Side-chain replacements in a minibinder for a HIT domain-containing protein

The target is a HIT domain-containing protein from the Terrabacteria group.

Target sequence: MDNCIFCKIISGDIPSSVLYEDEAFKVIMDISPAAKGHAIIIPKKHFANLFELEDDFANKLLIVAKKVAKAMKKELECDGINLLQNNGEAAGQSVFHIHFHLIPRYHDDKVKITWTPGQYKDGEAKELADKIARHIS

Starting binder sequence: NPRMERYISLLRGFADEALRTKTRDDFFQAKYIAYSLLDRYSGNPDAVRRVSAMLSAVQEVERAQ

Structure prediction before any mutation:
């Protein structure tokens, strides 16, 4: 897509610091990182979000994420790693070319990936699970 | 440097779109390109000056939202 920065990163029209690449994915350093070492995994074909992602890419994604995360943990000696992917503006998606964040974490770091836990009423969680499950094809 | 000029021209297009639409996504994309170019061309004072000016313009409009 002409106005997609990640398509342009894949083609080389925008420079990036590449740490891994295969036939399906390019992994680059996020230039505005949440933490030093923050990487993003970008499929070489344009899919806007998880709902558009083809199964072939989905099947390979976690293998790539695992390889990169292991290398990241070894080099950075971080205390944890988030694998994060956002779908839609409400979830924080800013570029509508699907990408997967690998964010190194340290105890007491200032990265803000949190929520306020809620509660279900009696039986509500099961009822909702049943309703959602009926749409899984 | 023809490659550098193409990148800066690309940034101009994204920056202009961000200034027009004022959407979160367009601001993000313009800033991303700007940061990438500042990183790549940090040793080129003319590039730094031109890219920084465009980045500042985008950020100023973004802050006003």
């Amino acid at each position: 897509m002409d106005n997609c920065i990640f398509c342009k990163i894949i083609s080389g029209d925008i420079p990036s610091s590449v740490l891994y690449e295969d036939e399906a994915f390019k992994v680059i350093m996020d230039i505005s990182p949440a933490a030093k070492g923050h990487a993003i995994i970008i499929p070489k074909k344009h899919f806007a979000n998880l709902f558009e992602l083809e199964d072939d890419f989905a099947n390979k994604l976690l293998i790539v994420a695992k390889k990169v995360a292991k290398a990241m943990k070894k080099e950075l000696e971080c205390d944890g790693i988030n694998l994060l992917q956002n779908n839609g503006e409400a979830a924080g998606q800013s570029v509508f070319h699907i990408h997967f964040h690998l964010i190194p974490r340290y105890h007491d770091d200032k990265v803000k990936i949190t929520w306020t836990p809620g509660q279900y009423k009696d039986g509500e969680a099961k009822e909702l699970a049943d309703k959602i499950a009926r749409h899984i094809s | 440097n023809p490659r550098m000029e193409r990148y800066i021209s690309l940034l101009r297009g994204f920056a202009d779109e961000a200034l027009r639409t004022k959407t979160r996504d367009d601001f993000f994309q313009a800033k991303y390109i700007a940061y990438s170019l500042l990183d790549r061309y940090s040793g080129n004072p003319d590039a730094v000056r031109r890219v920084s000016a465009m980045l500042s313009a985008v950020q100023e409009v973004e802050r006003a939202q």

Every structure and effect described here comes from a computer model's assessment of the interface, not from measurement.

Step 1. Tyr35, in the binder's second helix, rests against target Ile31. What does the replacement Tyr35Ser do?

Prediction: Binding is about as likely as for the starting design, so Tyr35 stays. Serine still reaches Ile31, which suggests that the ring adds little.

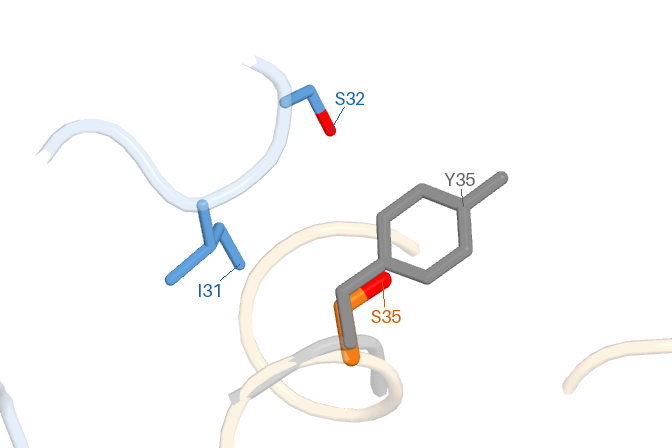
Tyr35Ser beside target Ile31 and Ser32, with the old side chain gray, the new one orange and target residues blue. The close-ups each come from a single predicted structure, whose polar contacts are dashed; a bond that most other predictions lack is treated as absent in the text.

Step 2. Tyr7, in the binder's first helix, touches target Asp13 and Pro15 and hydrogen-bonds to the backbone of Gly12. What happens when Tyr7Phe removes its hydroxyl?

Prediction: The model sees no real difference, and Tyr7 is retained. Phenylalanine meets Asp13 and Pro15 without the hydrogen bond, so that bond seems dispensable.

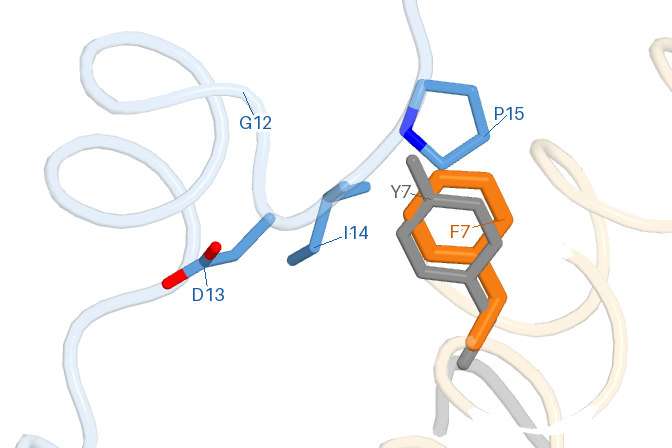
Tyr7Phe with target Gly12, Asp13, Ile14 and Pro15.

Step 3. Arg40, in the binder's second helix, lies against target Pro15. How does the shorter, uncharged Arg40Asn fare?

Prediction: The chance of binding is essentially unchanged, and the starting design stands. Asparagine keeps the Pro15 contact. Binder Ser36 gains a hydrogen bond to the target backbone while binder Tyr7 loses its own, perhaps an even trade.

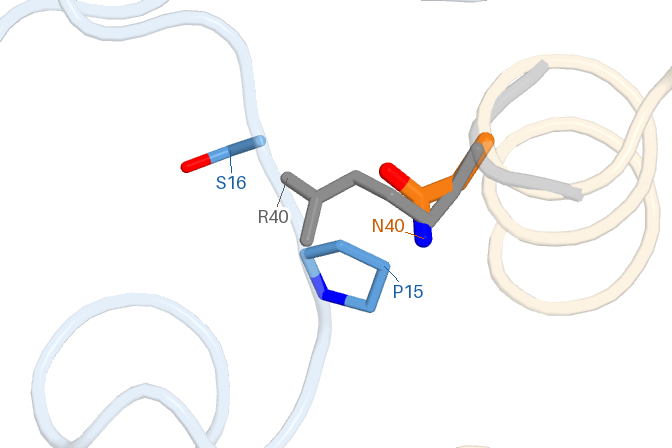
Arg40Asn with target Pro15 and Ser16.

Step 4. Phe14, in the binder's first helix, sits against target Asn3, Ile5 and Lys8. What follows from Phe14Arg?

Prediction: This variant is less likely to bind, by the model, and is set aside. It cannot be placed reliably on the target, so its contacts are unknown. A positive charge plausibly suits neither the nonpolar Ile5 nor the positive Lys8.

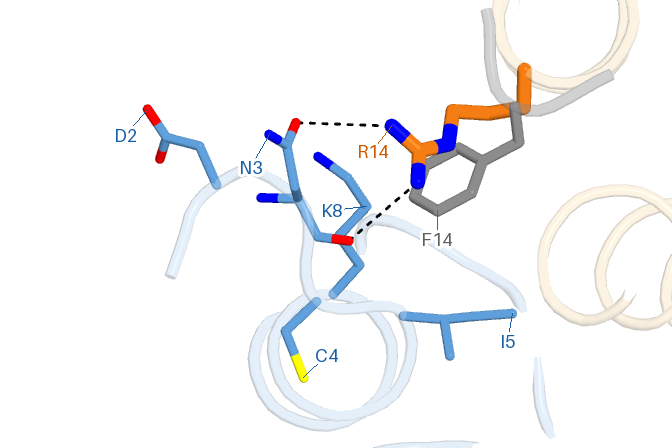
Phe14Arg with target Asn3, Ile5 and Lys8.

Step 5. Asp25, in the binder's second helix, touches target Phe96. Does lengthening it by one carbon, Asp25Glu, matter?

Prediction: Binding becomes more likely, and Glu25 enters the best design so far. Glutamate keeps the contact and adds a hydrogen bond to the Phe96 backbone, probably thanks to its longer reach. Binder Tyr7 loses its bond to target Gly12.

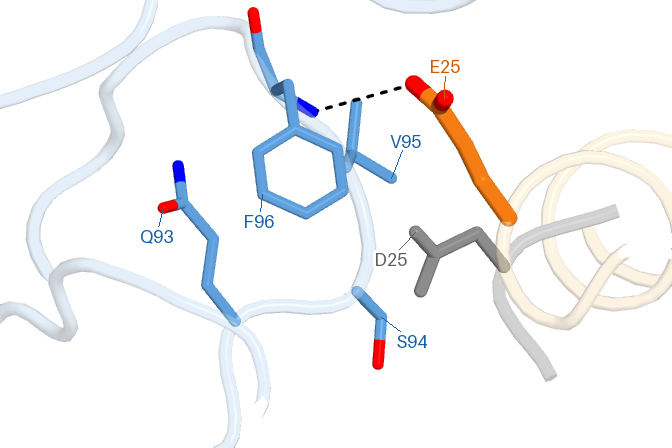
Asp25Glu with target Ser94, Val95 and Phe96.

Step 6. Binder Tyr35 still leans on target Ile31. What about a smaller, more polar ring, Tyr35His?

Prediction: The variant is about level with the best design so far and is not kept. Histidine touches Ile31 as tyrosine and serine do, so this position appears undemanding.

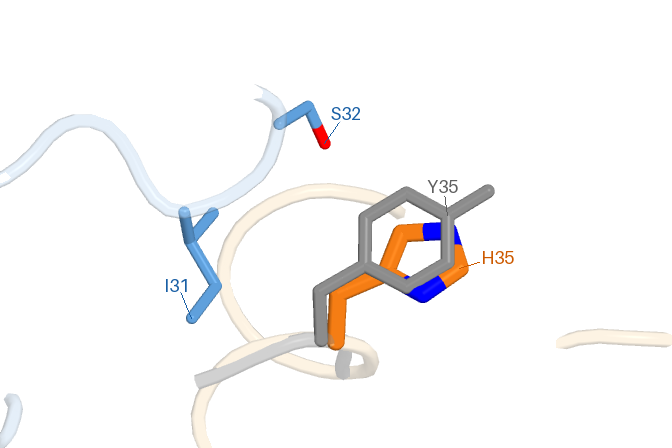
Tyr35His with target Ile31 and Ser32.

Step 7. The ring of binder Phe14 spans target Asn3, Ile5 and Lys8. How does the branched, nonpolar Phe14Ile compare?

Prediction: The model finds binding far less likely, so Phe14 stays. Isoleucine only grazes Lys8 and loses the other contacts. Together with the arginine result, this suggests that the site needs a broad, flat ring and that nonpolar character alone is insufficient.

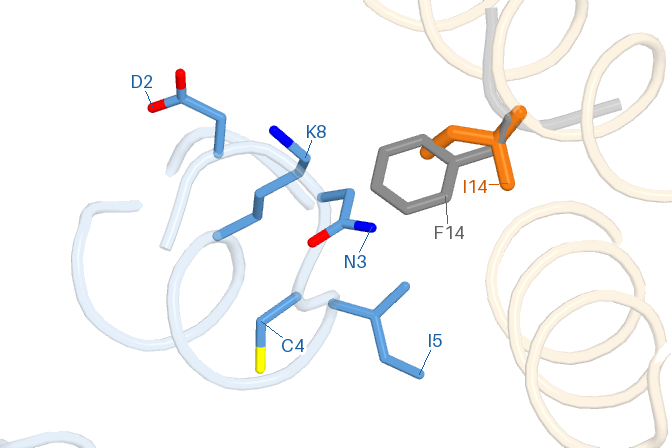
Phe14Ile with target Asn3, Ile5 and Lys8.

Step 8. Arg24, in the binder's second helix, touches target Glu89 and hydrogen-bonds to its backbone. What does Arg24Lys change?

Prediction: The likelihood of binding hardly moves, and Arg24 remains. Lysine forms a salt bridge with Glu89, so either long, positive side chain seems to suit this acidic partner.

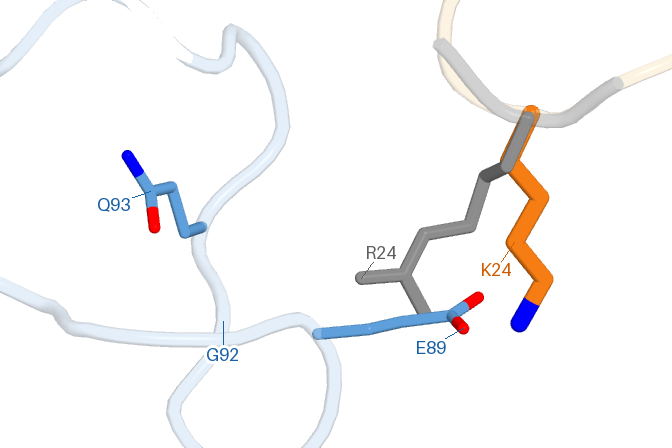
Arg24Lys with target Glu89, Gly92 and Gln93.

Step 9. Phe28, in the binder's second helix, covers the target loop residues Ser94 and Val95. What is the effect of Phe28Asn?

Prediction: The design is far less likely to bind, and the replacement is dropped. The model settles on no trustworthy arrangement of the complex. A small polar amide probably cannot supply the nonpolar surface that the ring offers Val95.

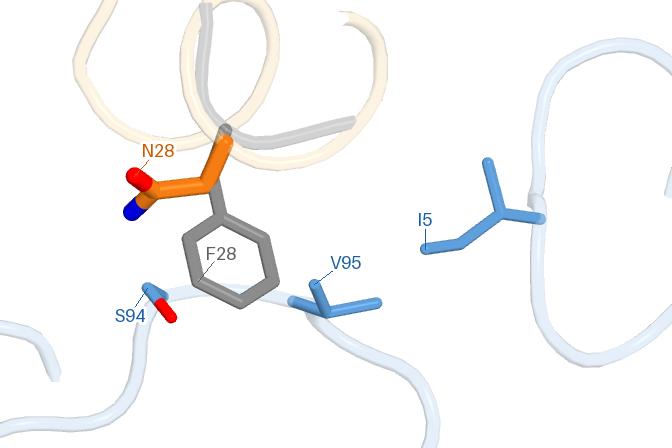
Phe28Asn with target Ile5, Ser94 and Val95.

Step 10. Ser36, in the binder's second helix, only brushes target Ile14, Pro15 and Ile31. How does Ser36Leu turn out?

Prediction: By the model, binding is more likely, and Leu36 is carried forward with Glu25. Leucine settles against Pro15 and Ile31, probably filling a nonpolar space that serine leaves open. Elsewhere, binder Phe14 reaches target Cys4, binder Glu25 meets target Val95, and binder Asp26 hydrogen-bonds to target Asn3. Binder Tyr35 and Asp39 lose touch with target Ile31, as does binder Leu37 with target Pro15.

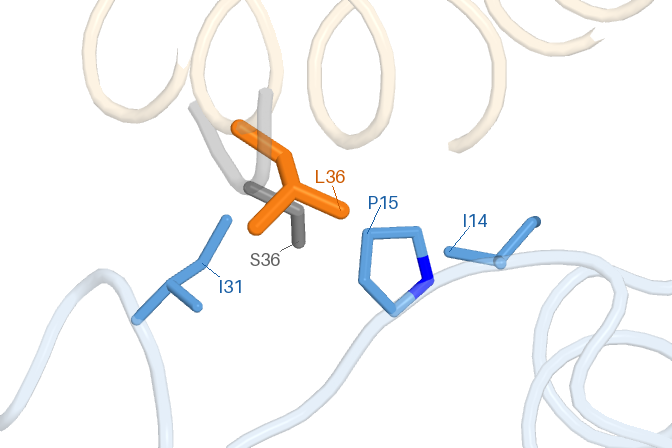
Ser36Leu with target Ile14, Pro15 and Ile31.

Step 11. Binder Tyr7 now rests only on target Pro15. What happens when Tyr7Ala trims it to a methyl group?

Prediction: Binding is far more likely, and Ala7 joins the best design so far. Alanine itself scarcely reaches target Asp13, Ile14 and Pro15. However, binder Leu10 gains contact with Asp13, and binder Tyr32 touches and hydrogen-bonds to target Asp30 while leaving target Ile9. Binder Glu25 loses its contact with target Val95 and its bond to Phe96. Since phenylalanine here makes little difference in the starting design, the bulk of either ring may keep neighboring residues from seating well.

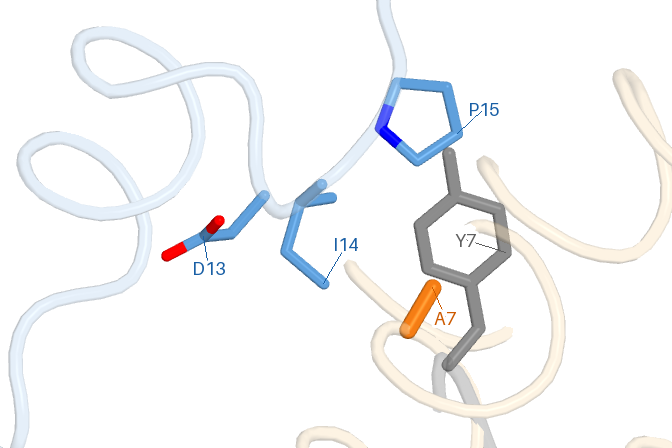
Tyr7Ala with target Asp13, Ile14 and Pro15.

Step 12. Ile33, in the binder's second helix, contacts target Ile5 and Ile14. Where does Ile33Ala lead?

Prediction: The result is more likely to bind, so Ala33 is adopted. Alanine makes only glancing contact with Ile5. Binder Glu25 regains its bond to the target Phe96 backbone, binder Leu36 reaches target Ser16, and binder Tyr32 exchanges target Ile5 for Phe6. The smaller side chain may let the whole helix fit better.

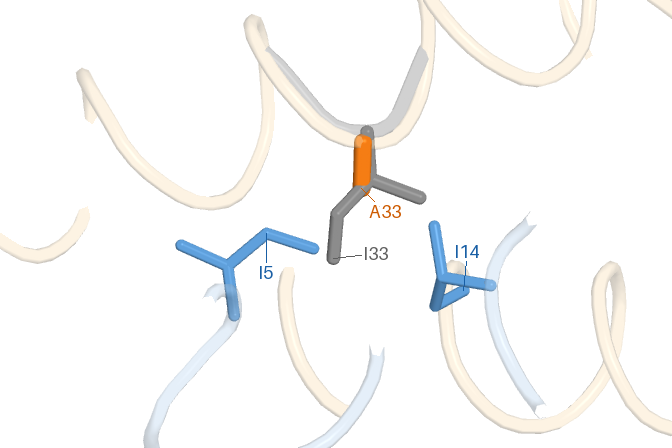
Ile33Ala with target Ile5 and Ile14.

Step 13. Leu10, in the binder's first helix, lies against target Lys8, Asp13 and Ile14. Does moving its branch point, Leu10Ile, make a difference?

Prediction: Binding is about equally likely, and Leu10 stays. Isoleucine meets the same residues, so the exact shape seems unimportant.

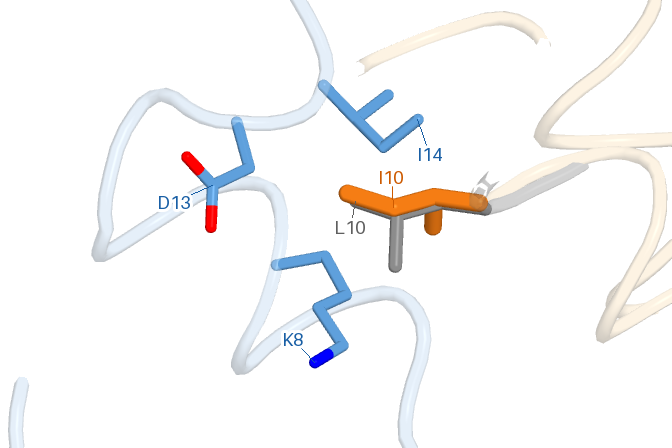
Leu10Ile with target Lys8, Asp13 and Ile14.

Step 14. With binder Leu10 still on target Lys8, Asp13 and Ile14, what does the shorter Leu10Val do?

Prediction: The model rates the two much alike, and leucine is retained. Valine holds Lys8 and Ile14 but misses Asp13. Binder Arg6 comes near the similarly charged Lys8, and binder Tyr32 loses target Phe6. These contacts do not explain why the cost is negligible.

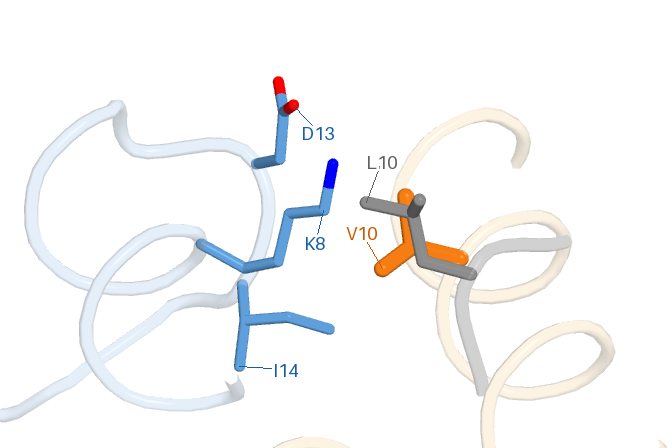
Leu10Val with target Lys8, Asp13 and Ile14.

Step 15. Tyr32, in the binder's second helix, touches target Phe6, Asp30 and Ile31, and hydrogen-bonds to Asp30 and the Ile31 backbone. What comes of Tyr32Phe?

Prediction: The prospect of binding holds steady, and Tyr32 remains. Phenylalanine gives up the hydrogen bonds, keeps the packing and adds target Ile9. Such bonds may bring little net gain, because polar groups must shed water to form them.

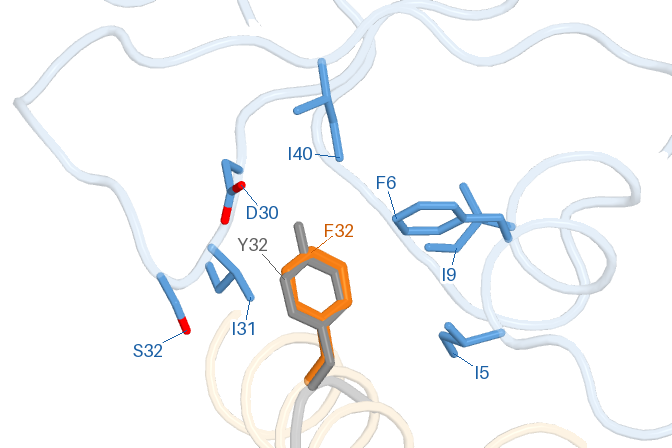
Tyr32Phe with target Phe6, Ile9, Asp30 and Ile31.

Step 16. Binder Tyr32 still touches target Phe6 and bonds to Asp30 and Ile31. How does a larger ring, Tyr32Trp, compare?

Prediction: Binding is neither clearly more nor less likely, so tyrosine is kept. Tryptophan contacts the same residues plus target Ile9, Ile28 and Ile40, without the hydrogen bonds. The wider packing may merely offset the lost bonds and the cost of fitting a bulkier ring.

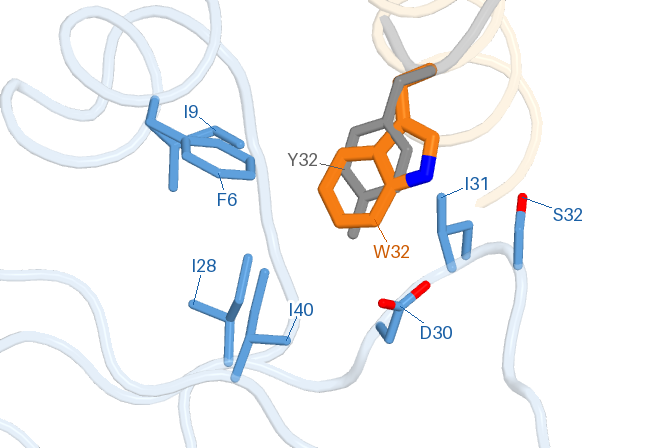
Tyr32Trp with target Phe6, Ile9, Ile28, Asp30, Ile31 and Ile40.

The best design overall carries Tyr7Ala, Asp25Glu, Ile33Ala and Ser36Leu. By the model, it is far more likely to bind than the starting design, and its interface is predicted with confidence.

Final binder sequence: NPRMERAISLLRGFADEALRTKTREDFFQAKYAAYLLLDRYSGNPDAVRRVSAMLSAVQEVERAQ

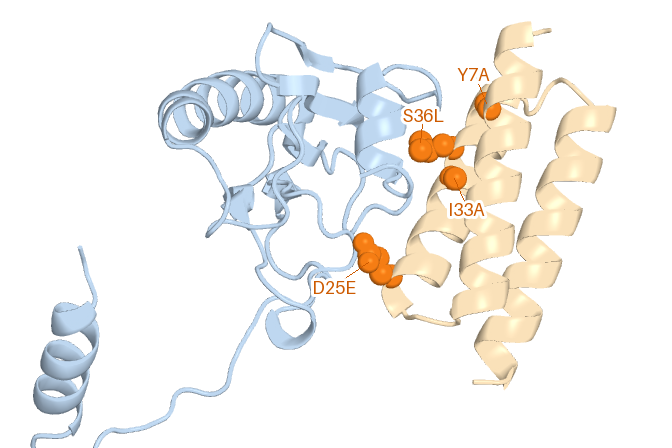
The whole final complex, with the target pale blue, the binder pale orange and the side chains that differ from the start as orange spheres.

The predictions favor a binder anchored by phenylalanine at position 14, against target Asn3, Cys4, Ile5 and Lys8, and at position 28, against target Ser94 and Val95. They also favor leucine at binder position 36, among target Ile9, Ile14 and Ile31, and glutamate at 25, long enough to reach the target Phe96 backbone.

Other binder positions allow more choice. Tyrosine, phenylalanine and tryptophan serve alike at 32, as do leucine, isoleucine and valine at 10, and arginine and lysine at 24, opposite target Glu89. Positions 35 and 40 tolerate the replacements tried.

The predictions argue against giving up the ring at binder position 14 or 28, and against bulk at 7 and 33, where alanine does better despite hardly touching the target.